# Nanobody recognition of NudF from Lactobacillaceae

Target, NudF: MILAGTSRPKCYLYCTRLTRRRATFCGKLSIVYEMRGLDAVLAPLTNRGKIISEKEVFQGRIFSVSQRQIHTPDGLTVERDVVTHIPAVVVLALTPDRQQALLNVEYRAGINAESYSLPAGLLDPGETALEAAVREVKEETGYVLTQPQAMTQVSTSEGFSSETNTLAWGIVDPNDRGHQHFDRDEFVNSKLVPFTDIVAAVKDGTIHAGQAVAAVTYYLSFLQK

Starting nanobody, numbered sequentially along the chain, as is the target: QVQLQESGGGLVQAGGSLRLSCAVSGSTFGILYIGWYRQAPGKQREFVASIALGGRLYYRDSVKGRFTISRDNAKNTVYLQMNSLKPEDTAVYYCNAKAPDYDEPLGYINYWGQGTQVTVSS

Co-folded model of the target and the binder:
Amino acid sequence: MILAGTSRPKCYLYCTRLTRRRATFCGKLSIVYEMRGLDAVLAPLTNRGKIISEKEVFQGRIFSVSQRQIHTPDGLTVERDVVTHIPAVVVLALTPDRQQALLNVEYRAGINAESYSLPAGLLDPGETALEAAVREVKEETGYVLTQPQAMTQVSTSEGFSSETNTLAWGIVDPNDRGHQHFDRDEFVNSKLVPFTDIVAAVKDGTIHAGQAVAAVTYYLSFLQK
Amino acid sequence: QVQLQESGGGLVQAGGSLRLSCAVSGSTFGILYIGWYRQAPGKQREFVASIALGGRLYYRDSVKGRFTISRDNAKNTVYLQMNSLKPEDTAVYYCNAKAPDYDEPLGYINYWGQGTQVTVSS
């Protein structure tokens, strides 16, 4: 959410990256670096696309599909298939020493295969993403997530789908595990495993669930001390 | 875009029933949830019941078994049937619809009706 950086008005740049250079002081320029948003670097078009009409063509359990007619910013009228999808949360759940994390493996209908992933699920109405994180970790794994925090939110396929996932993290006590799978119709196997094994599996592509990859790499890049 | 108008509130004795209606107009496409919240004086607005995209129903624990949410697509109306009413159910009831908010990633665009008063006397 924050566009870069830190720090003192006089010497800093960040964001999550080096996006800033500094002229220093003491016989030097007395210039103060400012953190800039992307709008200051590249402004979005002001004449955005406009939905002219829409028609629902399919209603499923967790998404619907519509056909939209859209006036594009360059004056065309186009038809697009658009998915409206319930948002979800994905959770990197770590032990207090950060040495272990929860790993799931489950069948995924979209790829017709077992897939390694992190605990995840759809948001219920009236629930914050962090409340959903606590609920989903408990339901899927039996562990109690504490100190839940948001990392960021990602779109999964924004070219045609409204789906967003909140990436969250928090702490689980490795010695405090309750029941899994109560009231759910899922085939989920879960276990605390060395976090280094998860990192290696992300690196070599064994874990390819995009939101899991994003959560692990976001944590390693921006949150790990 | 979507517009919501509640009706059906009123005064009822404990143990009685009321049916709230939410007339839905404008575009309902893109709505993830549509349902009911309530707010008693001096308290925060709280979730009551909702219909998710795809028809799954959700209820606050304290109203399960007493309240029923339903939708009549032909009439573009969402209903909240409230049975076995208790004084604790006294509140202004609001119809709510939620859509994705791509400009504020951790939130929804919320649409609210004006509210309808429900008063349950002992």

All structures and outcomes described here were predicted by computation, and none was measured.

Step 1. The starting nanobody served as the template for Y33I, in CDR1. The tyrosine had formed a hydrogen bond to the backbone of target L123 and rested against target D124 and P125. The edit was expected to reduce affinity, and the template was kept. The variant could not be placed reliably on the target. Isoleucine has neither a hydroxyl nor a flat ring, so the loss of either might have been responsible.

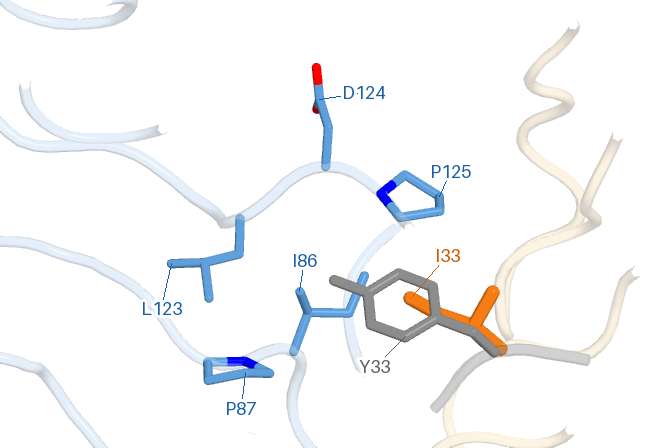
The Y33I edit near target L123, D124 and P125, with the old side chain in gray, the new one in orange and target residues in blue. Only one of the repeated predictions is pictured each time, with dashes for its possible hydrogen bonds; the text follows the consensus of the predictions, so the two can differ.

Step 2. L53N altered a CDR2 leucine that lay against target I62, F63 and I86. Predicted affinity fell, and the leucine stayed. No dependable binding geometry emerged for the variant. Asparagine is close to leucine in size, but its amide needs hydrogen-bonding partners, which this hydrophobic patch was probably ill equipped to supply.

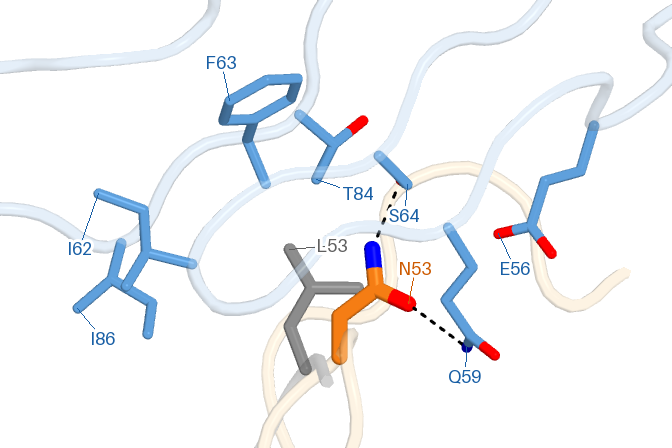
The L53N edit beside target I62, F63 and I86.

Step 3. Y58I replaced a CDR2 tyrosine that contacted target D124 and P125. Predicted affinity was essentially unchanged, and the edit was not adopted. The isoleucine touched the same residues, while binder R56 gained a salt bridge to target D124. An aromatic ring thus seemed dispensable here, although the new ion pair may have offset some loss of packing.

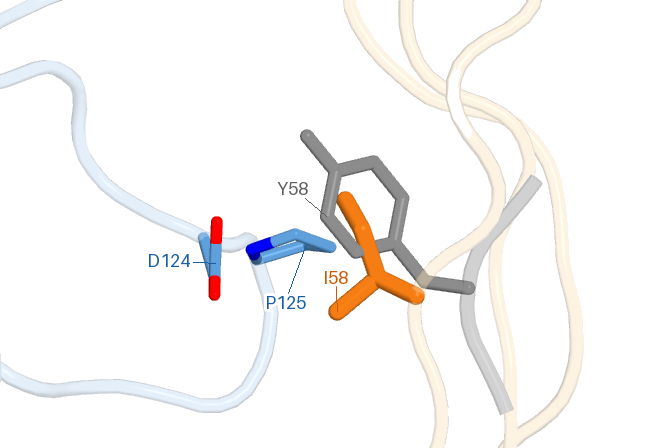
The Y58I edit with target D124 and P125.

Step 4. L32I/Y58L/D103E changed a residue in each CDR. In the template, L32 leaned on target H85 and I86, Y58 covered target D124 and P125, and D103 only grazed target R48. The combination was computed to be unfavorable and was set aside. Its position on the target was uncertain. Every edit was fairly conservative, yet moving a branch point or lengthening a side chain can disturb a close fit. The effect could not be assigned to any one of them.

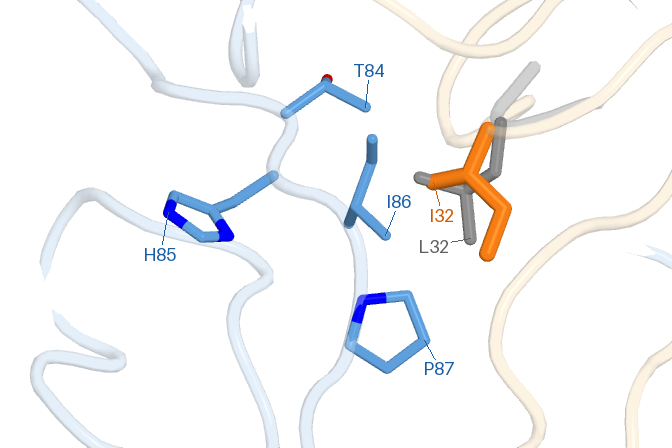
The L32I edit next to target T84, H85, I86 and P87.

Step 5. G54E added an acidic side chain to CDR2, where the glycine had made only marginal contact with the target loop around Q59, G60 and R61. This was predicted to weaken binding, so the template stood. The model gave no trustworthy arrangement of the complex. Although a nearby arginine might seem a natural partner for glutamate, the site may have lacked room for a side chain or required a backbone conformation that favors glycine.

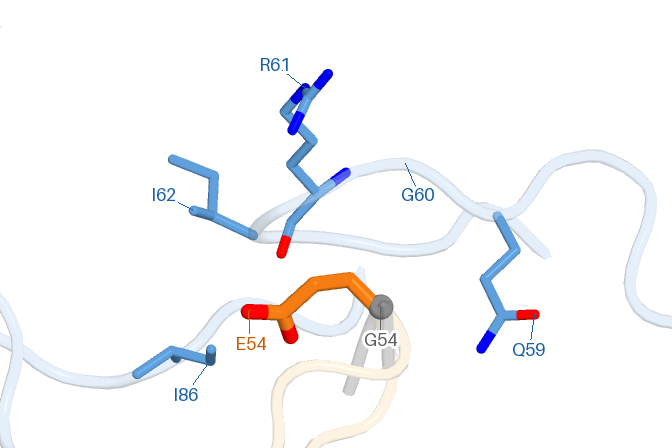
The G54E edit, laid onto the template's pose, near target Q59, G60 and R61.

Step 6. G54D/Y102W/D103G combined an edit in CDR2 with a pair in CDR3. G54 had skirted target Q59, G60 and R61, Y102 had lain against target S162, and D103 had scarcely reached target R48. Together the edits were expected to reduce affinity, and none was retained. The binding mode was left unresolved. In light of step 5, loss of G54 was a plausible cause, but the bulkier tryptophan or a more flexible CDR3 could also have contributed.

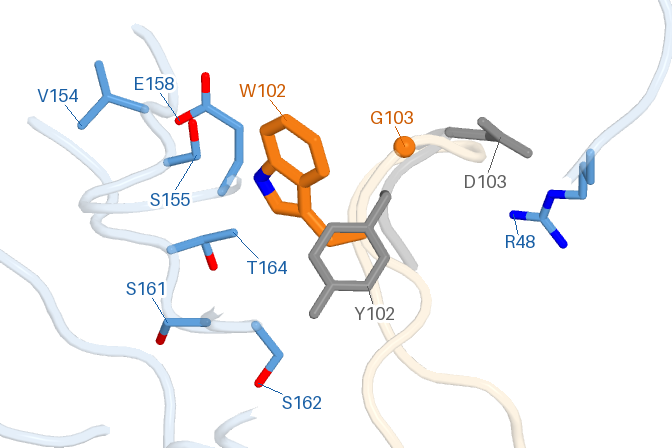
The Y102W/D103G edits, with target R48, S155, S162 and T164 among the surrounding residues.

Step 7. G54H put an imidazole ring in place of the glycine at the edge of target Q59, G60 and R61. Predicted affinity dropped, and the template remained as it was. The variant found no convincing placement. Since histidine is mostly neutral, the result suggested that negative charge alone did not account for the effect of glutamate.

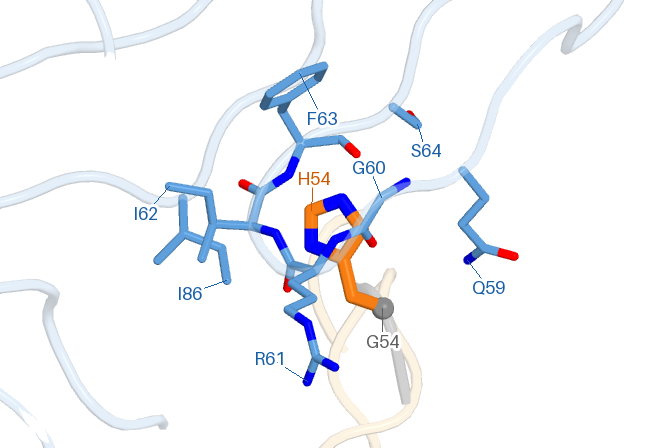
The G54H edit, superimposed on the template's pose, beside target Q59, G60, R61 and I62.

Step 8. Y33G removed the CDR1 side chain that had hydrogen-bonded to the backbone of target L123 and contacted target D124 and P125. The edit was computed to be unfavorable and was discarded. No well-defined complex was obtained. Glycine presumably left a gap where the ring had been, and may also have loosened the binder's backbone. Like isoleucine, it removed ring and hydroxyl together, leaving their roles unseparated.

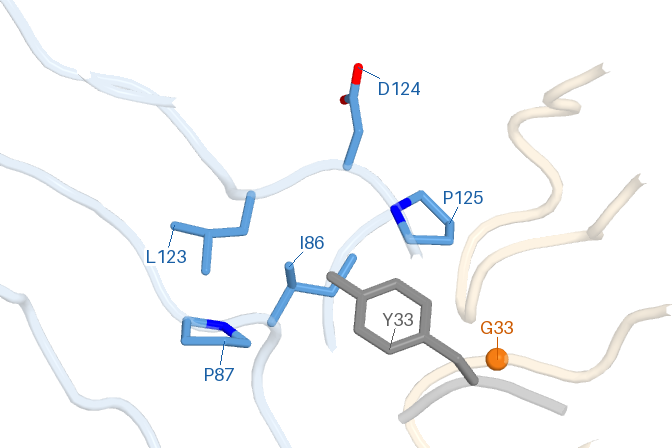
The Y33G edit facing target L123, D124 and P125.

Step 9. G54Y introduced a large aromatic residue where glycine had lightly brushed target Q59, G60 and R61. Binding was predicted to weaken, and glycine was retained. The orientation of this variant on the target could not be established. Acidic, polar and aromatic replacements had now behaved alike, which pointed to limited space or backbone geometry more than to any particular side-chain chemistry.

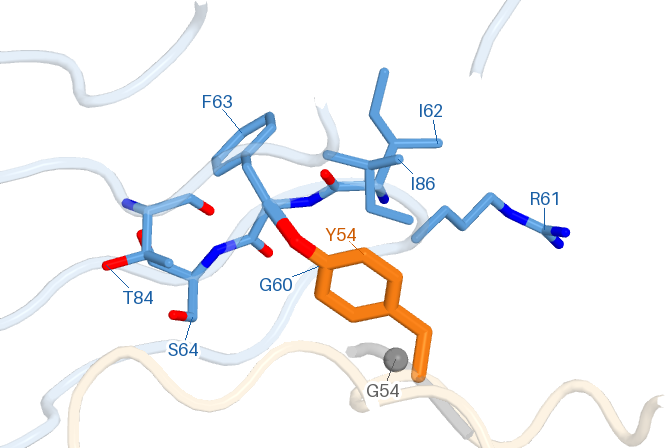
The G54Y edit near target G60, R61, I62 and F63.

Step 10. Y33F deleted the hydroxyl from the tyrosine that had donated a hydrogen bond to the backbone of target L123 and sat against target D124 and P125. Predicted affinity rose, and the variant became the template. F33 gave up the hydrogen bond and packed against target I86 and P125. Elsewhere, binder F47 reached target G126 and binder K98 reached target P125, while binder L53 lost contact with target I86. Taken with steps 1 and 8, this implied that the aromatic ring was the valuable part of the residue. The hydroxyl may have cost more to strip of water than its hydrogen bond repaid.

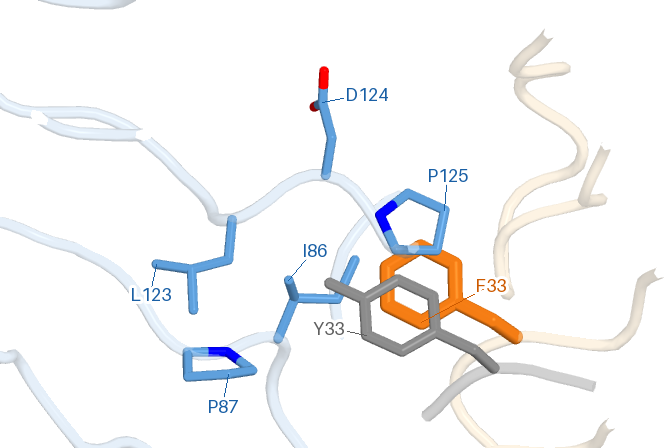
The Y33F edit among target I86, L123, D124 and P125.

Step 11. G30F/Y58T/D103Y was applied to the template carrying F33. G30, in CDR1, had just touched target T84, Y58 had packed against target D124 and P125, and D103 had no persistent partner on the target. The set was expected to reduce affinity sharply and was not carried forward. The resulting complex was too uncertain to interpret. A phenyl ring might have crowded CDR1, or threonine might have been too small and polar to cover the target proline, but neither these edits nor D103Y was tested alone.

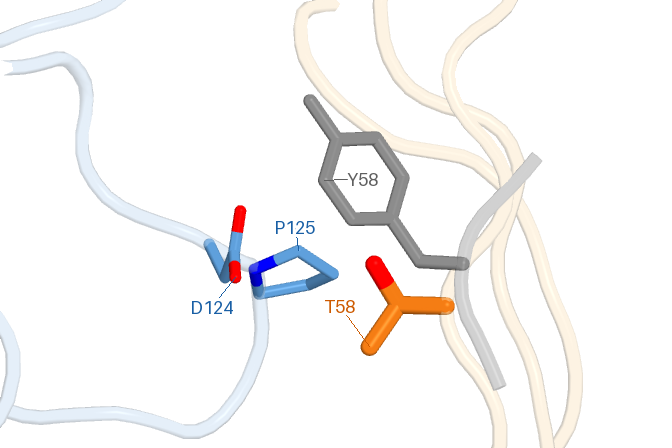
The Y58T edit opposite target D124 and P125.

Step 12. G54E was made again, now in the F33 template, where the backbone of G54 formed a hydrogen bond with the backbone of target R61. Predicted affinity fell steeply, and the template was unchanged. No reliable pose was found. The backbone pairing offered a likely explanation for all the results at this position: such a bond requires close approach, which an added side chain could obstruct either directly or by reshaping the CDR2 turn.

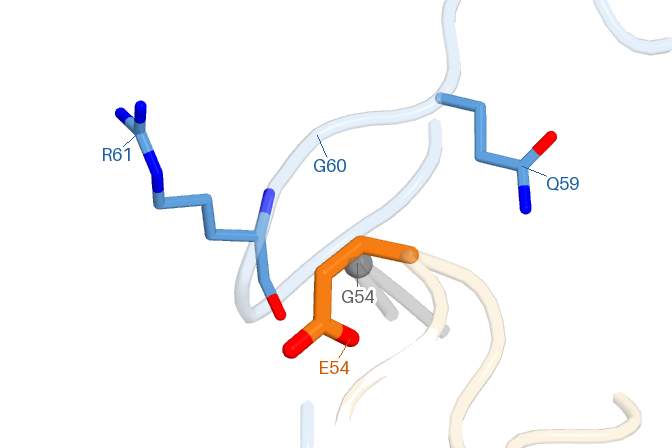
The G54E edit alongside target Q59, G60 and R61.

Step 13. L32Q exchanged a CDR1 leucine that lay along target T84, H85 and I86 for a polar residue. The edit was computed to be strongly unfavorable, and leucine was kept. The variant had no clearly defined position on the target. As with asparagine at binder position 53, an amide was probably a poor substitute for hydrocarbon in the neighborhood of target I86.

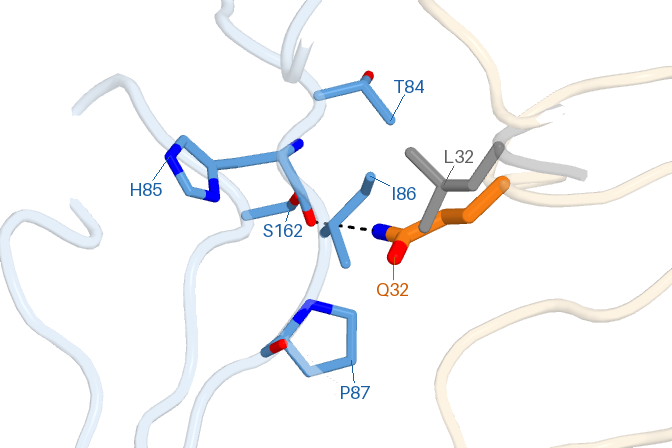
The L32Q edit against target T84, H85 and I86.

Step 14. Y108H substituted a smaller ring for a CDR3 tyrosine that rested on target P87. It was predicted to strengthen binding greatly, and the variant carrying F33 and H108 became the template. The histidine still packed against P87. Binder F33 gained contact with target D124, and binder L53 with target I62 and I86. Contacts were lost between binder F47 and target G126, binder K98 and target P125, and binder Y102 and target S162. The compact ring may have let the nanobody settle differently, but these shifts did not clearly explain so large an effect.

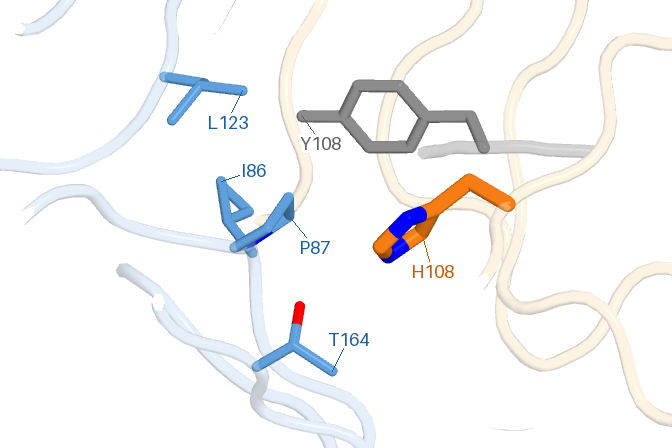
The Y108H edit near target I86, P87, L123 and T164.

Step 15. L53I/K98Y/N110D altered CDR2 and both ends of CDR3. L53 had contacted target I62, F63, T84 and I86, whereas neither K98 nor N110 had a lasting contact with the target. The combination was expected to enhance affinity and was adopted. I53 packed against target I62, F63, S64 and I86, and its backbone formed a hydrogen bond to target Q59. Y98 joined binder H108 on target P87, while D110 made no steady contact. A closer fit in the hydrophobic patch and an additional ring against proline were both plausible contributors, although no edit was isolated.

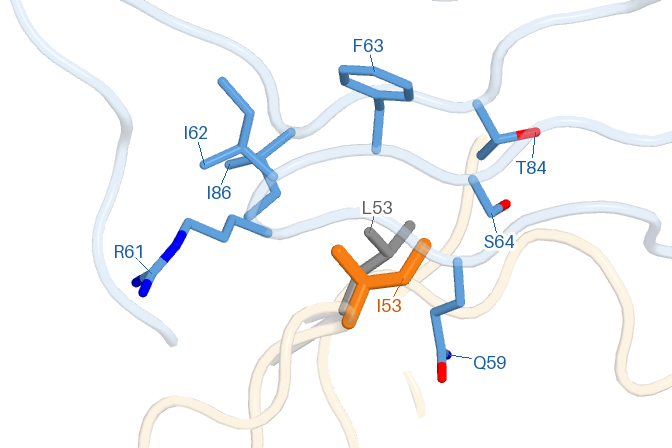
The L53I edit with target Q59, I62, F63, S64 and I86.

The best design overall was the product of step 15 and carried Y33F/L53I/K98Y/Y108H/N110D. Its interface was modelled with confidence, and its predicted affinity was far above that of the starting nanobody.

Final sequence: QVQLQESGGGLVQAGGSLRLSCAVSGSTFGILFIGWYRQAPGKQREFVASIAIGGRLYYRDSVKGRFTISRDNAKNTVYLQMNSLKPEDTAVYYCNAYAPDYDEPLGHIDYWGQGTQVTVSS

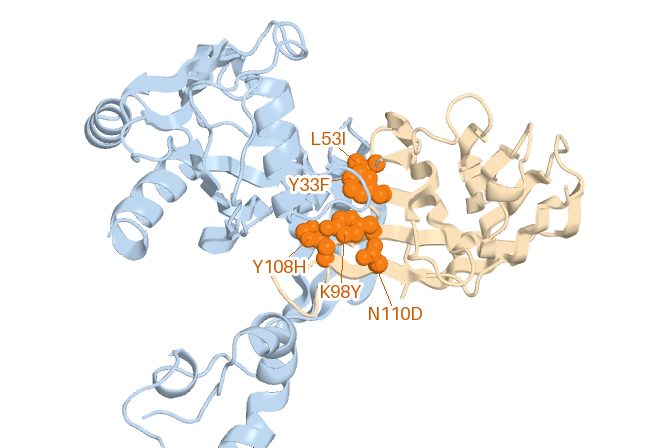
The whole final complex, with the target in pale blue, the binder in pale orange and the side chains that differ from the start as orange spheres.

The predictions favored a binder that covered the target's nonpolar surfaces around I62, F63, I86, P87 and P125. Binder positions 32 and 53 suited aliphatic side chains, with leucine at 32 and leucine or isoleucine at 53. Position 33 favored an aromatic ring without a hydroxyl, lying between target I86 and P125. Target P125 was also covered by binder F47, S50 and Y58, the last of which could be exchanged for isoleucine with little predicted effect. Against target P87, histidine was strongly preferred to tyrosine at binder position 108, while tyrosine at 98 was supported only as part of a combination. Position 54 called for glycine, whose backbone paired with that of target R61.

Further contacts in the final model were not tested individually. Binder F29 lay along target E54, K55 and E56, and binder P100 against target T84. Binder Y37 hydrogen-bonded to the backbone of target G126, and binder Y102 to target R68. Binder L106 formed a backbone hydrogen bond to target Q153 and packed against target Q153, S155 and T164.

The changes to avoid, according to the predictions, were amide side chains at binder positions 32 and 53, loss of the ring at 33, and any of the side chains tried at 54.